# Nanobody mutations at the surface of a DUF1801 protein

The target was a DUF1801 domain-containing protein from Chloroflexota.

Target sequence: MSEAIKDFIESINQDWQAKVCRQLDQTIREAIPDVEARIQYKKPHYLKNGKYAAVYGTAKGWVSFTIFNATSLQPPSDRFEASENGDRITLKILENQDVDYAQLGQMLKEAAATIG

Starting nanobody, numbered sequentially rather than by an antibody scheme: QVQLVESGGGLVQPGGSLRLSCAASGFTFEDFIINAMGWFRQAPGQGLEAVAAIDLGDDSTYYADSVKGRFTISRDNSKNTLYLQMNSLRAEDTAVYYCAASLTLDPLESRYYDYWGQGTLVTVSS

Backbone model:
């Protein structure tokens, strides 16, 4: 975990959101081993070869997670919202919802595989 | 279906003020399916330029350097409406202004905005 991401997560007031963000960071780093992390627009952004691969951030009632370069992916359930042109998929994560981090990892691997 | 309808454009003298409104339907600001909203503008013969954006999750606001201190983005959840208060207007602010909404947390990147209004013309001239 980069120092900037650690600082972001430590600033999160709600414990459940901090826990989700730690899990998302681990899932992204395992799925995309060469990923670089930055804080942009007050949110953790993860880049492969200078291109966005993932972003997450907190809202009052959920954690938002976006997979970039997602044209080859299908949303696996109605909890996922695909962008209009299909190049991004966003998941909202609510308190006490189970998150399938293995599924997210596979989605991240597939999406990032075509980032050159 | 997300729909965005801008209003409030018009002719104004330099130094004047306008308030743009963007009525949103198909989502509510409180359910946070849309992560960000913003205002973009396009002057004749120019590319699209980011003006201002707001993160709907934490109310963080972002402004282009050219409008900082003069423009204010805000929202009214009860009316499901985004606003742009434009003060101290200059001739260079003349453009078509677009309201936009994004599923993504990148508030100033036009390529990540998914839903767009039809635009409202602002003309600043003496």
């Amino acid at each position: 975990m980069s120092e900037a991401i650690k600082d972001f997560i430590e600033s999160i007031n709600q414990d459940w959101q901090a826990k989700v963000c730690r899990q998302l960071d681990q899932t992204i780093r395992e799925a995309i081993p060469d990923v670089e992390a930055r804080i942009q627009y007050k949110k953790p952004h993860y880049l492969k070869n200078g291109k966005y691969a993932a972003v997450y951030g907190t809202a009052k009632g959920w954690v938002s997670f976006t997979i970039f370069n997602a044209t080859s992916l299908q949303p696996p359930s109605d909890r996922f919202e695909a962008s209009e042109n299909g190049d991004r998929i966003t998941l909202k994560i609510l308190e006490n919802q189970d998150v399938d981090y293995a599924q997210l990892g596979q989605m991240l691997k597939e999406a990032a595989a075509t980032i050159g | 279906q997300v729909q965005l309808v801008e209003s409030g454009g018009g002719l104004v003298q330099p130094g004047g003020s306008l308030r743009l409104s963007c009525a949103a339907s198909g989502f509510t600001f409180e359910d946070f399916i849309i992560n960000a909203m913003g205002w973009f503008r396009q002057a004749p013969g120019q590319g699209l330029e980011a003006v201002a954006a707001i993160d709907l999750g934490d109310d963080s606001t972002y402004y282009a350097d050219s409008v900082k201190g003069r423009f204010t983005i805000s929202r009214d959840n009860s009316k499901n409406t985004l606003y742009l208060q434009m003060n101290s207007l200059r001739a260079e602010d003349t453009a078509v202004y677009y309201c936009a909404a994004s599923l993504t947390l990148d508030p100033l990147e036009s390529r990540y905005y998914d839903y767009w209004g039809q635009g409202t013309l602002v003309t600043v001239s003496s």

Every structure and binding effect described here was computed, and none was measured.

## CDR1 and the contacts around target K43

We begin with E30S, in the binder's CDR1, where the glutamate made no lasting contact with the target. The variant was predicted to bind more tightly and became the working design. The serine only grazed target W62 and K92, so the contacts did not really explain the gain.

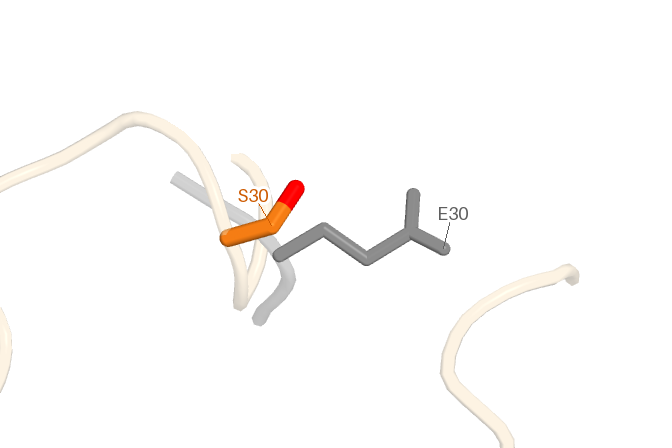
E30S, with the old side chain gray and the new one orange; target residues are blue in the close-ups, but none is near enough to appear here. These views use one predicted model apiece and draw its polar contacts as dashes; the description keeps to bonds found in a majority of the models.

Next came L105F in CDR3, replacing a leucine that rested against target K43 and Y56. The variant ranked about level with the working design, so leucine stayed. The phenylalanine lay against target Y41 and K43. Elsewhere, binder T104 gained contact with target T66, while binder D106 lost its hydrogen bond to target H45 and binder L108 left target Y41. A larger hydrophobic group seemed to fit, with gains and losses perhaps cancelling.

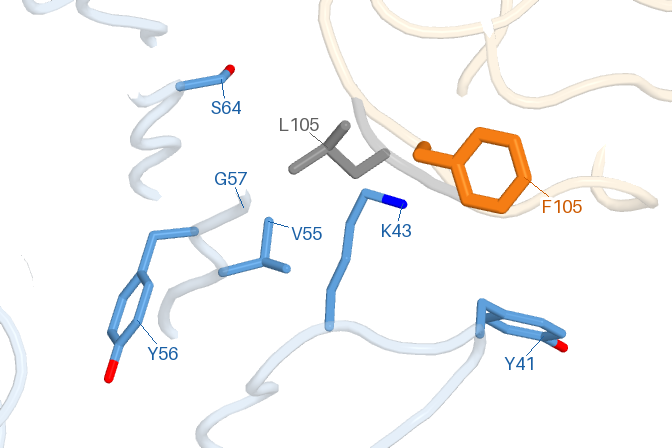
L105F among target Y41, K43, V55 and Y56.

In CDR2, binder D55 formed a salt bridge with target K43, and D55N removed its charge while keeping nearly the same shape. This variant underperformed in silico and was dropped. The asparagine scarcely reached the lysine, and binder D106 lost its bond to target H45. Given how alike the two side chains are, the charge was probably what mattered.

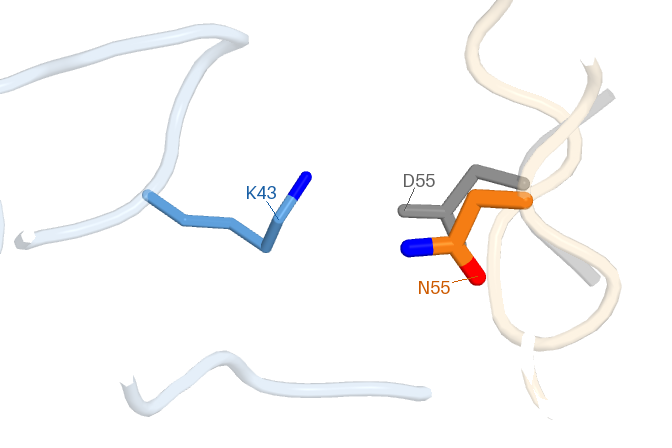
D55N beside target K43.

## CDR3 and the target's aromatic patch

E109D shortened an acidic CDR3 side chain that just brushed target Y41. The variant ranked lower, and glutamate was retained. The aspartate had no persistent partner on the target. Reach may have mattered, but so faint a contact offered little explanation.

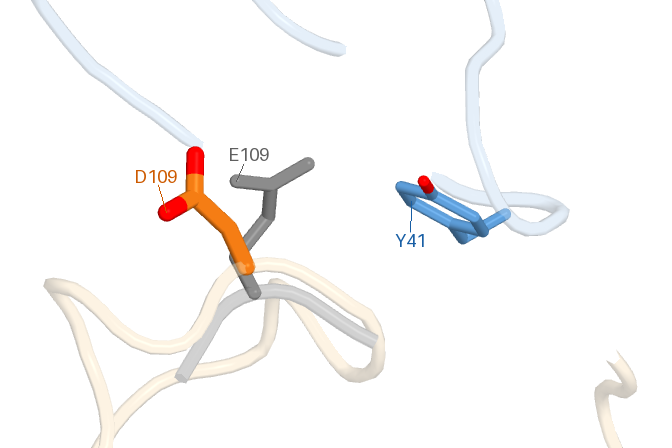
E109D near target Y41.

F32Y+D106M+D114E changed three binder positions together. F32 in CDR1 made a backbone hydrogen bond to target K92. In CDR3, D106 touched target Y41 and Y52 and hydrogen-bonded to H45 and Y52, while D114 lay against target S83 and formed a salt bridge with R88.

Predicted binding was essentially unchanged, and none of the three was kept. The new tyrosine leaned on target K92, and the glutamate preserved the salt bridge while also reaching target E84. The methionine traded hydrogen bonds for contact with the rings of target Y41, H45, Y52 and F68, though neighbouring binder L105 lost its contacts with target K43 and Y56. Each mutation may have been neutral, or one may have masked another.

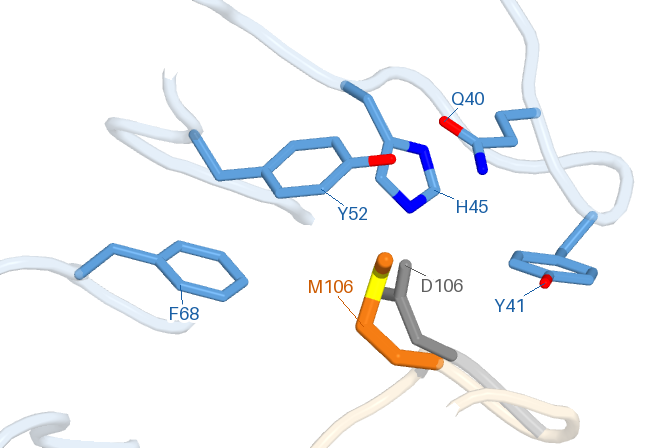
D106M among target Q40, Y41, H45, Y52 and F68.

L105D placed a negative charge where the binder's leucine met target K43 and Y56. The variant was expected to be a weaker binder and was set aside. The aspartate touched target K43 without forming a salt bridge, and binder D58 lost its own bridge to that lysine. With binder D55 and D58 already nearby, another acid probably added repulsion while giving up hydrophobic contact.

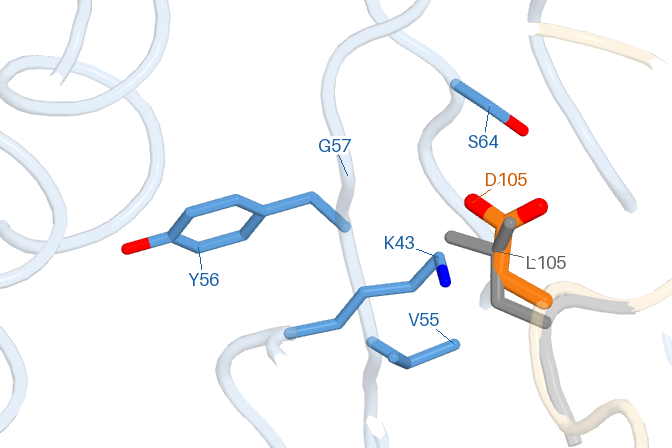
L105D with target K43, V55, Y56, G57 and S64.

Y112M replaced a CDR3 tyrosine that nestled against target Y52, F68 and R88 and made a backbone hydrogen bond to R88. The variant ranked far worse, so tyrosine remained. Methionine kept the backbone bond and both aromatic partners, but no longer lay against the arginine. Other links went too, including binder D58's salt bridge and binder D106's hydrogen bond to target Y52. A flat ring can stack against an arginine and brace a loop, which a flexible chain probably did less well.

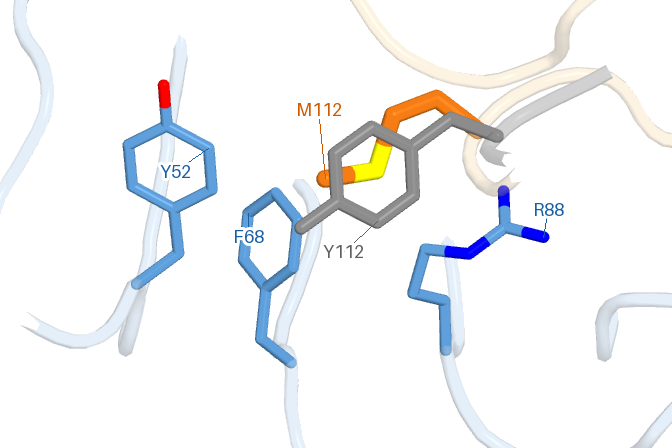
Y112M with target Y52, F68 and R88.

## CDR1 and the target's E81 to K92 stretch

Back in CDR1, I33P replaced an isoleucine that sat against target E81. The ranking hardly moved, and the mutation was not adopted. Proline touched the same glutamate, suggesting that this contact did not specifically require isoleucine.

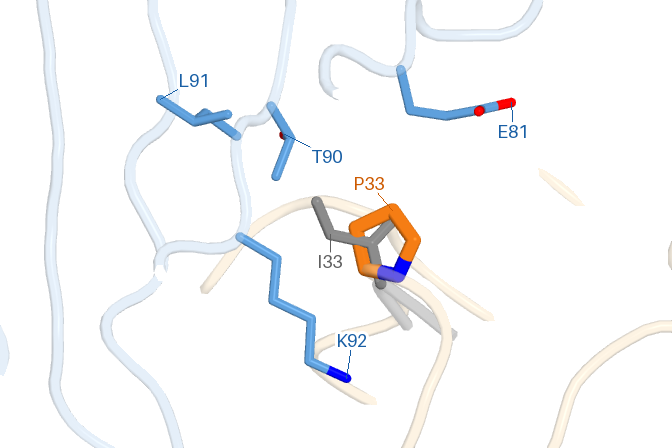
I33P near target E81, T90, L91 and K92.

S30G removed the binder's serine side chain, which only skimmed target W62 and K92. The variant performed about equally in silico, and serine stayed. Glycine made no stable contact, although binder T104 and E109 picked up contacts with target R88 and Y41, respectively. Since glycine served as well as serine, the earlier gain may have come from removing glutamate.

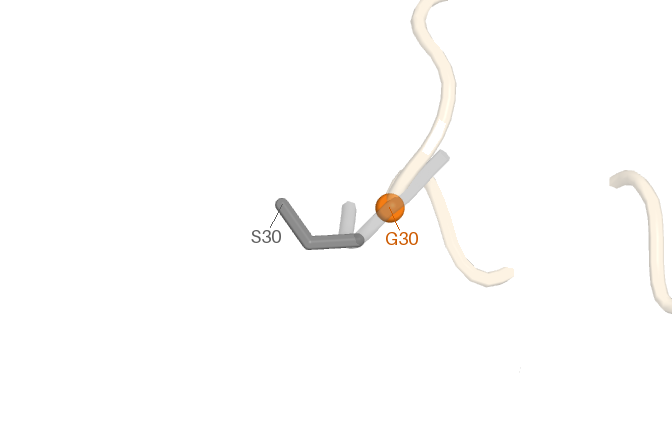
S30G, with no target residue close enough to be drawn.

F32M+D58S+R111N spanned all three binder loops. F32 had its backbone bond to target K92, D58 had its salt bridge to target K43, and R111 made only glancing contact with target R88. The combination was predicted to bind far more weakly and was discarded.

The methionine kept the backbone bond, and the asparagine remained as marginal as the arginine had been. The serine, however, lost the salt bridge and merely grazed target T58 and A59, while binder D106 lost its bond to target Y52. The missing charge was a natural suspect after D55N, but no variant tested D58S alone.

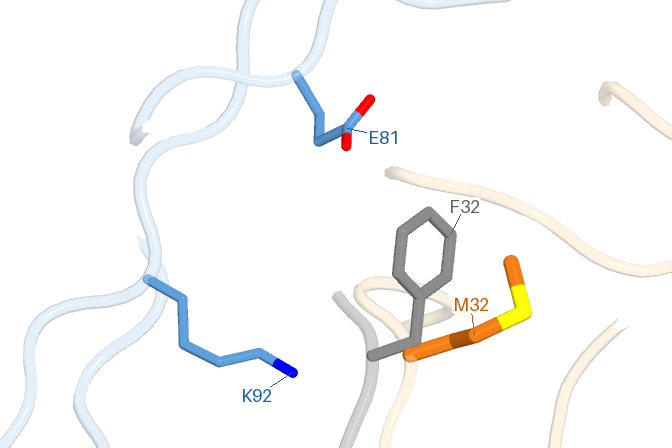
F32M near target E81 and K92.

## CDR3 from target R88 across to Y41

D114R reversed the charge of the binder residue that touched target S83 and paired with target R88. It ranked far lower, and aspartate was kept. The prediction could not settle on a reliable bound arrangement, so there were no new contacts to interpret. Replacing an attraction with two facing positive charges was the likely cause, consistent with glutamate having been tolerated here in a combined variant.

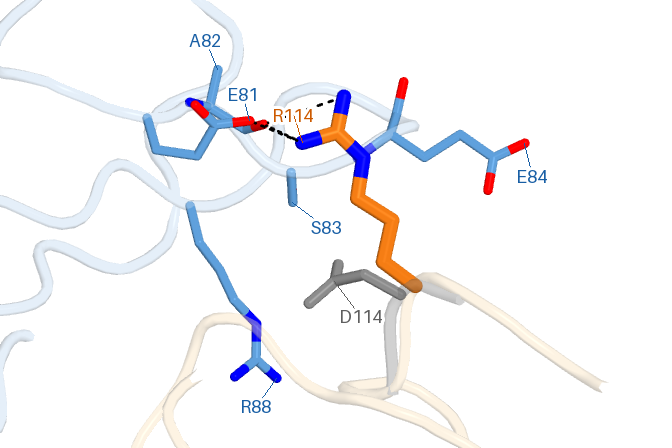
D114R with target E81, A82, S83, E84 and R88.

D106R made the same reversal at the binder aspartate that contacted target Y41 and hydrogen-bonded to H45 and Y52. This variant was expected to bind about as well as the working design and was not carried forward. Arginine lay along all three rings and hydrogen-bonded to target Q40 and Y52, while binder Y112 lost contact with Y52. Apparently this position, which had no salt bridge to lose, did not need a negative charge.

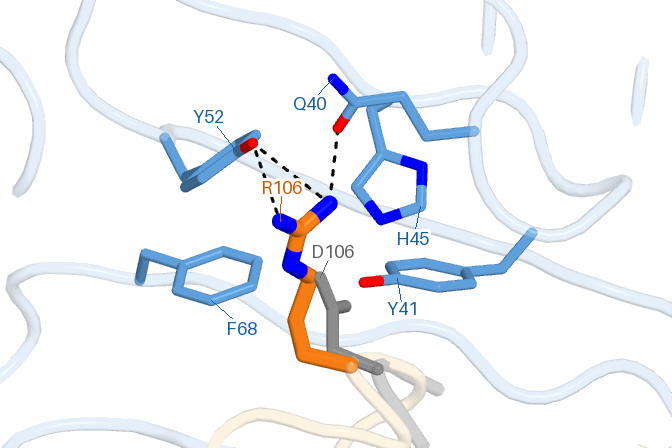
D106R among target Q40, Y41, H45, Y52 and F68.

Next door, P107W put a large aromatic side chain in place of a binder proline resting on target Y41. The variant underperformed in silico, leaving proline in place. Tryptophan reached both target Y41 and H45, but hydrogen bonds vanished between binder N35 and target S64, and between the backbone of binder L103 and target T90. Its bulk may have shifted the nanobody, buying a local contact at the expense of others.

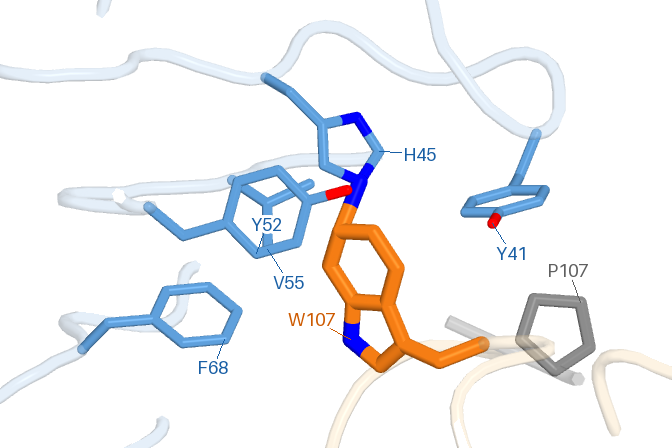
P107W with target Y41, H45, Y52, V55 and F68.

L105H returned to the binder leucine beside target K43 and Y56. The variant was predicted to bind more weakly and was not kept. Histidine held on to K43 but not Y56. With phenylalanine tolerated and both aspartate and histidine disfavoured, the position appeared to prefer a nonpolar side chain. A neighbouring lysine can suit one, since most of its length is hydrocarbon.

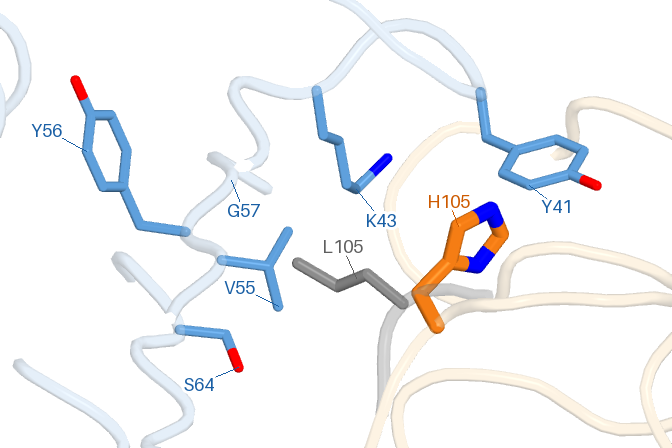
L105H among target Y41, K43, V55 and Y56.

D106I put a branched hydrocarbon in place of the binder aspartate that touched target Y41 and hydrogen-bonded to H45 and Y52. It outperformed the working design in silico and was carried forward alongside E30S. Isoleucine settled against target H45, Y52 and F68, and binder E109 now supplied a hydrogen bond to Y52. Binder T104 also gained contact with target R88, while binder L105 lost target Y56.

Burying a carboxylate means stripping away water, and the aspartate's hydrogen bonds may not have repaid that cost. Shape probably counted too, since the longer methionine had brought no gain, although it was only tried in combination.

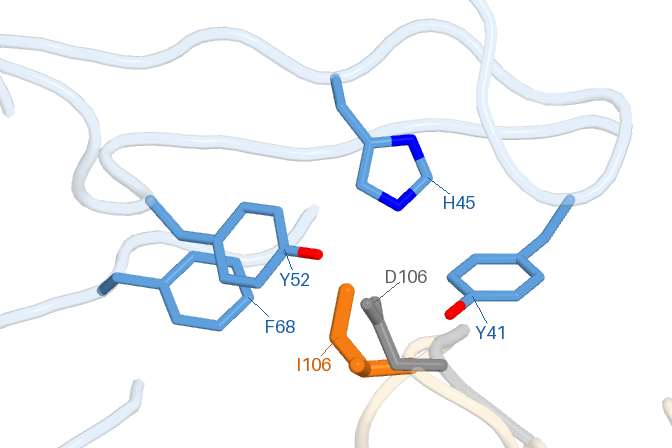
D106I with target Y41, H45, Y52 and F68.

On that new background, P107I replaced the binder proline lying against target Y41. The variant ranked much the same, so the working design stood. The new isoleucine touched target Y41, Y52 and F68, and the backbone of binder L108 gained a hydrogen bond to Y41. However, binder I106 lost its contacts with target H45, Y52 and F68. The adjacent isoleucines seemed to compete for one surface.

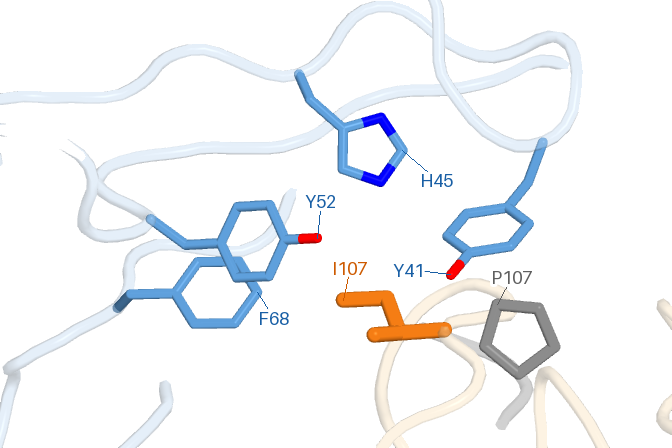
P107I with target Y41, H45, Y52 and F68.

## The loops around target Y41, Y52 and E81

I33G+Y62F+P107M made one change in each binder loop. I33 contacted target E81, while Y62 and P107 both leaned on target Y41, with Y62 also hydrogen-bonding to its backbone. The variant was expected to be a stronger binder, and all three mutations entered the working design.

Glycine only brushed target E81 and K92. Phenylalanine gave up the hydrogen bond but lay against target Y41 and K42, and methionine maintained contact with Y41. Binder T104 and E109 gained close contacts with target T66 and Y52, respectively. Meanwhile, hydrogen bonds from binder F32 to target K92 and from binder T104 to target R88 disappeared, as did binder I106's contact with target H45. The loops may have settled into a better overall fit, but no single mutation could be credited.

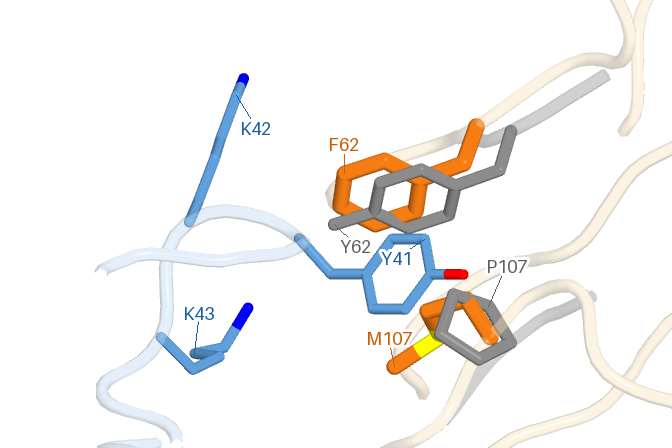
Y62F+P107M beside target Y41, K42 and K43.

Y112F removed the hydroxyl from the binder tyrosine set against target Y52, F68 and R88. Predicted binding stayed about the same, and tyrosine was retained. Phenylalanine preserved all those contacts, along with the backbone hydrogen bond to R88. Set beside the large loss with methionine, this pointed to the aromatic ring as the important feature.

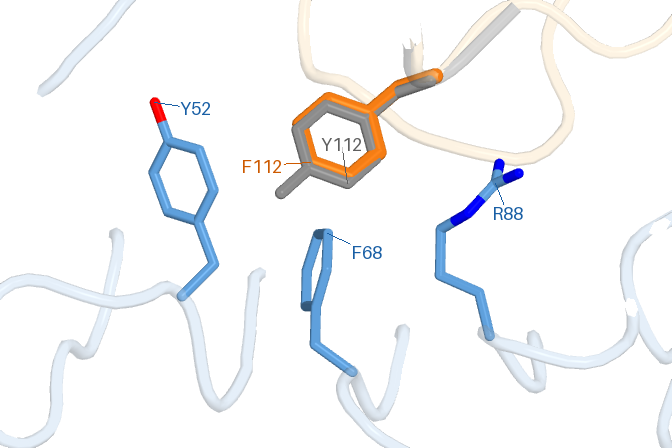
Y112F with target Y52, F68 and R88.

## The interface as a whole

The best design overall carried E30S+I33G+Y62F+D106I+P107M. It ranked far better than the starting nanobody, and its interface was predicted with confidence.

Final sequence: QVQLVESGGGLVQPGGSLRLSCAASGFTFSDFGINAMGWFRQAPGQGLEAVAAIDLGDDSTFYADSVKGRFTISRDNSKNTLYLQMNSLRAEDTAVYYCAASLTLIMLESRYYDYWGQGTLVTVSS

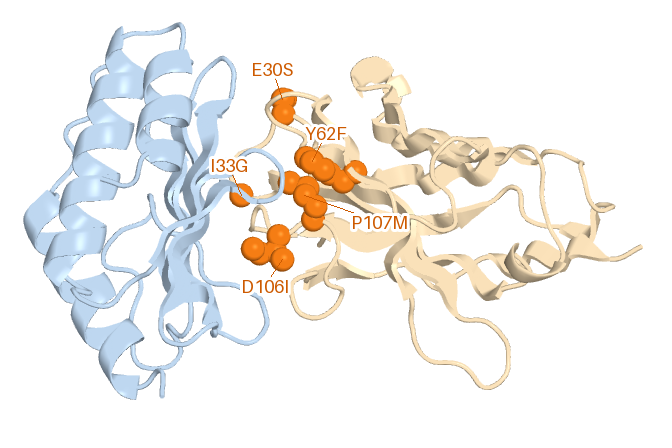
The whole final complex, with the target pale blue, the binder pale orange and the side chains that differ from the start shown as orange spheres.

So what did this target want from a binder? The predictions favoured acidic side chains facing two positive residues: binder D55 and D58 at target K43, and binder D114 at target R88. They also favoured an aromatic ring at binder position 112, either tyrosine or phenylalanine, against target Y52, F68 and R88.

The middle of CDR3 did best with nonpolar side chains: leucine or phenylalanine at 105 beside target K43, and isoleucine at 106 against target Y52 and F68. Glutamate was preferred to aspartate at binder position 109, and serine or glycine to glutamate at 30. Binder G33, F62 and M107 were favoured as a set, with the latter two lying against target Y41.

The predictions argued against removing the acids around target K43, putting aspartate or histidine at binder position 105, or crowding 107 with tryptophan. Among single mutations, the ones most to avoid were losing the ring at binder position 112 and placing a positive charge at 114, opposite target R88.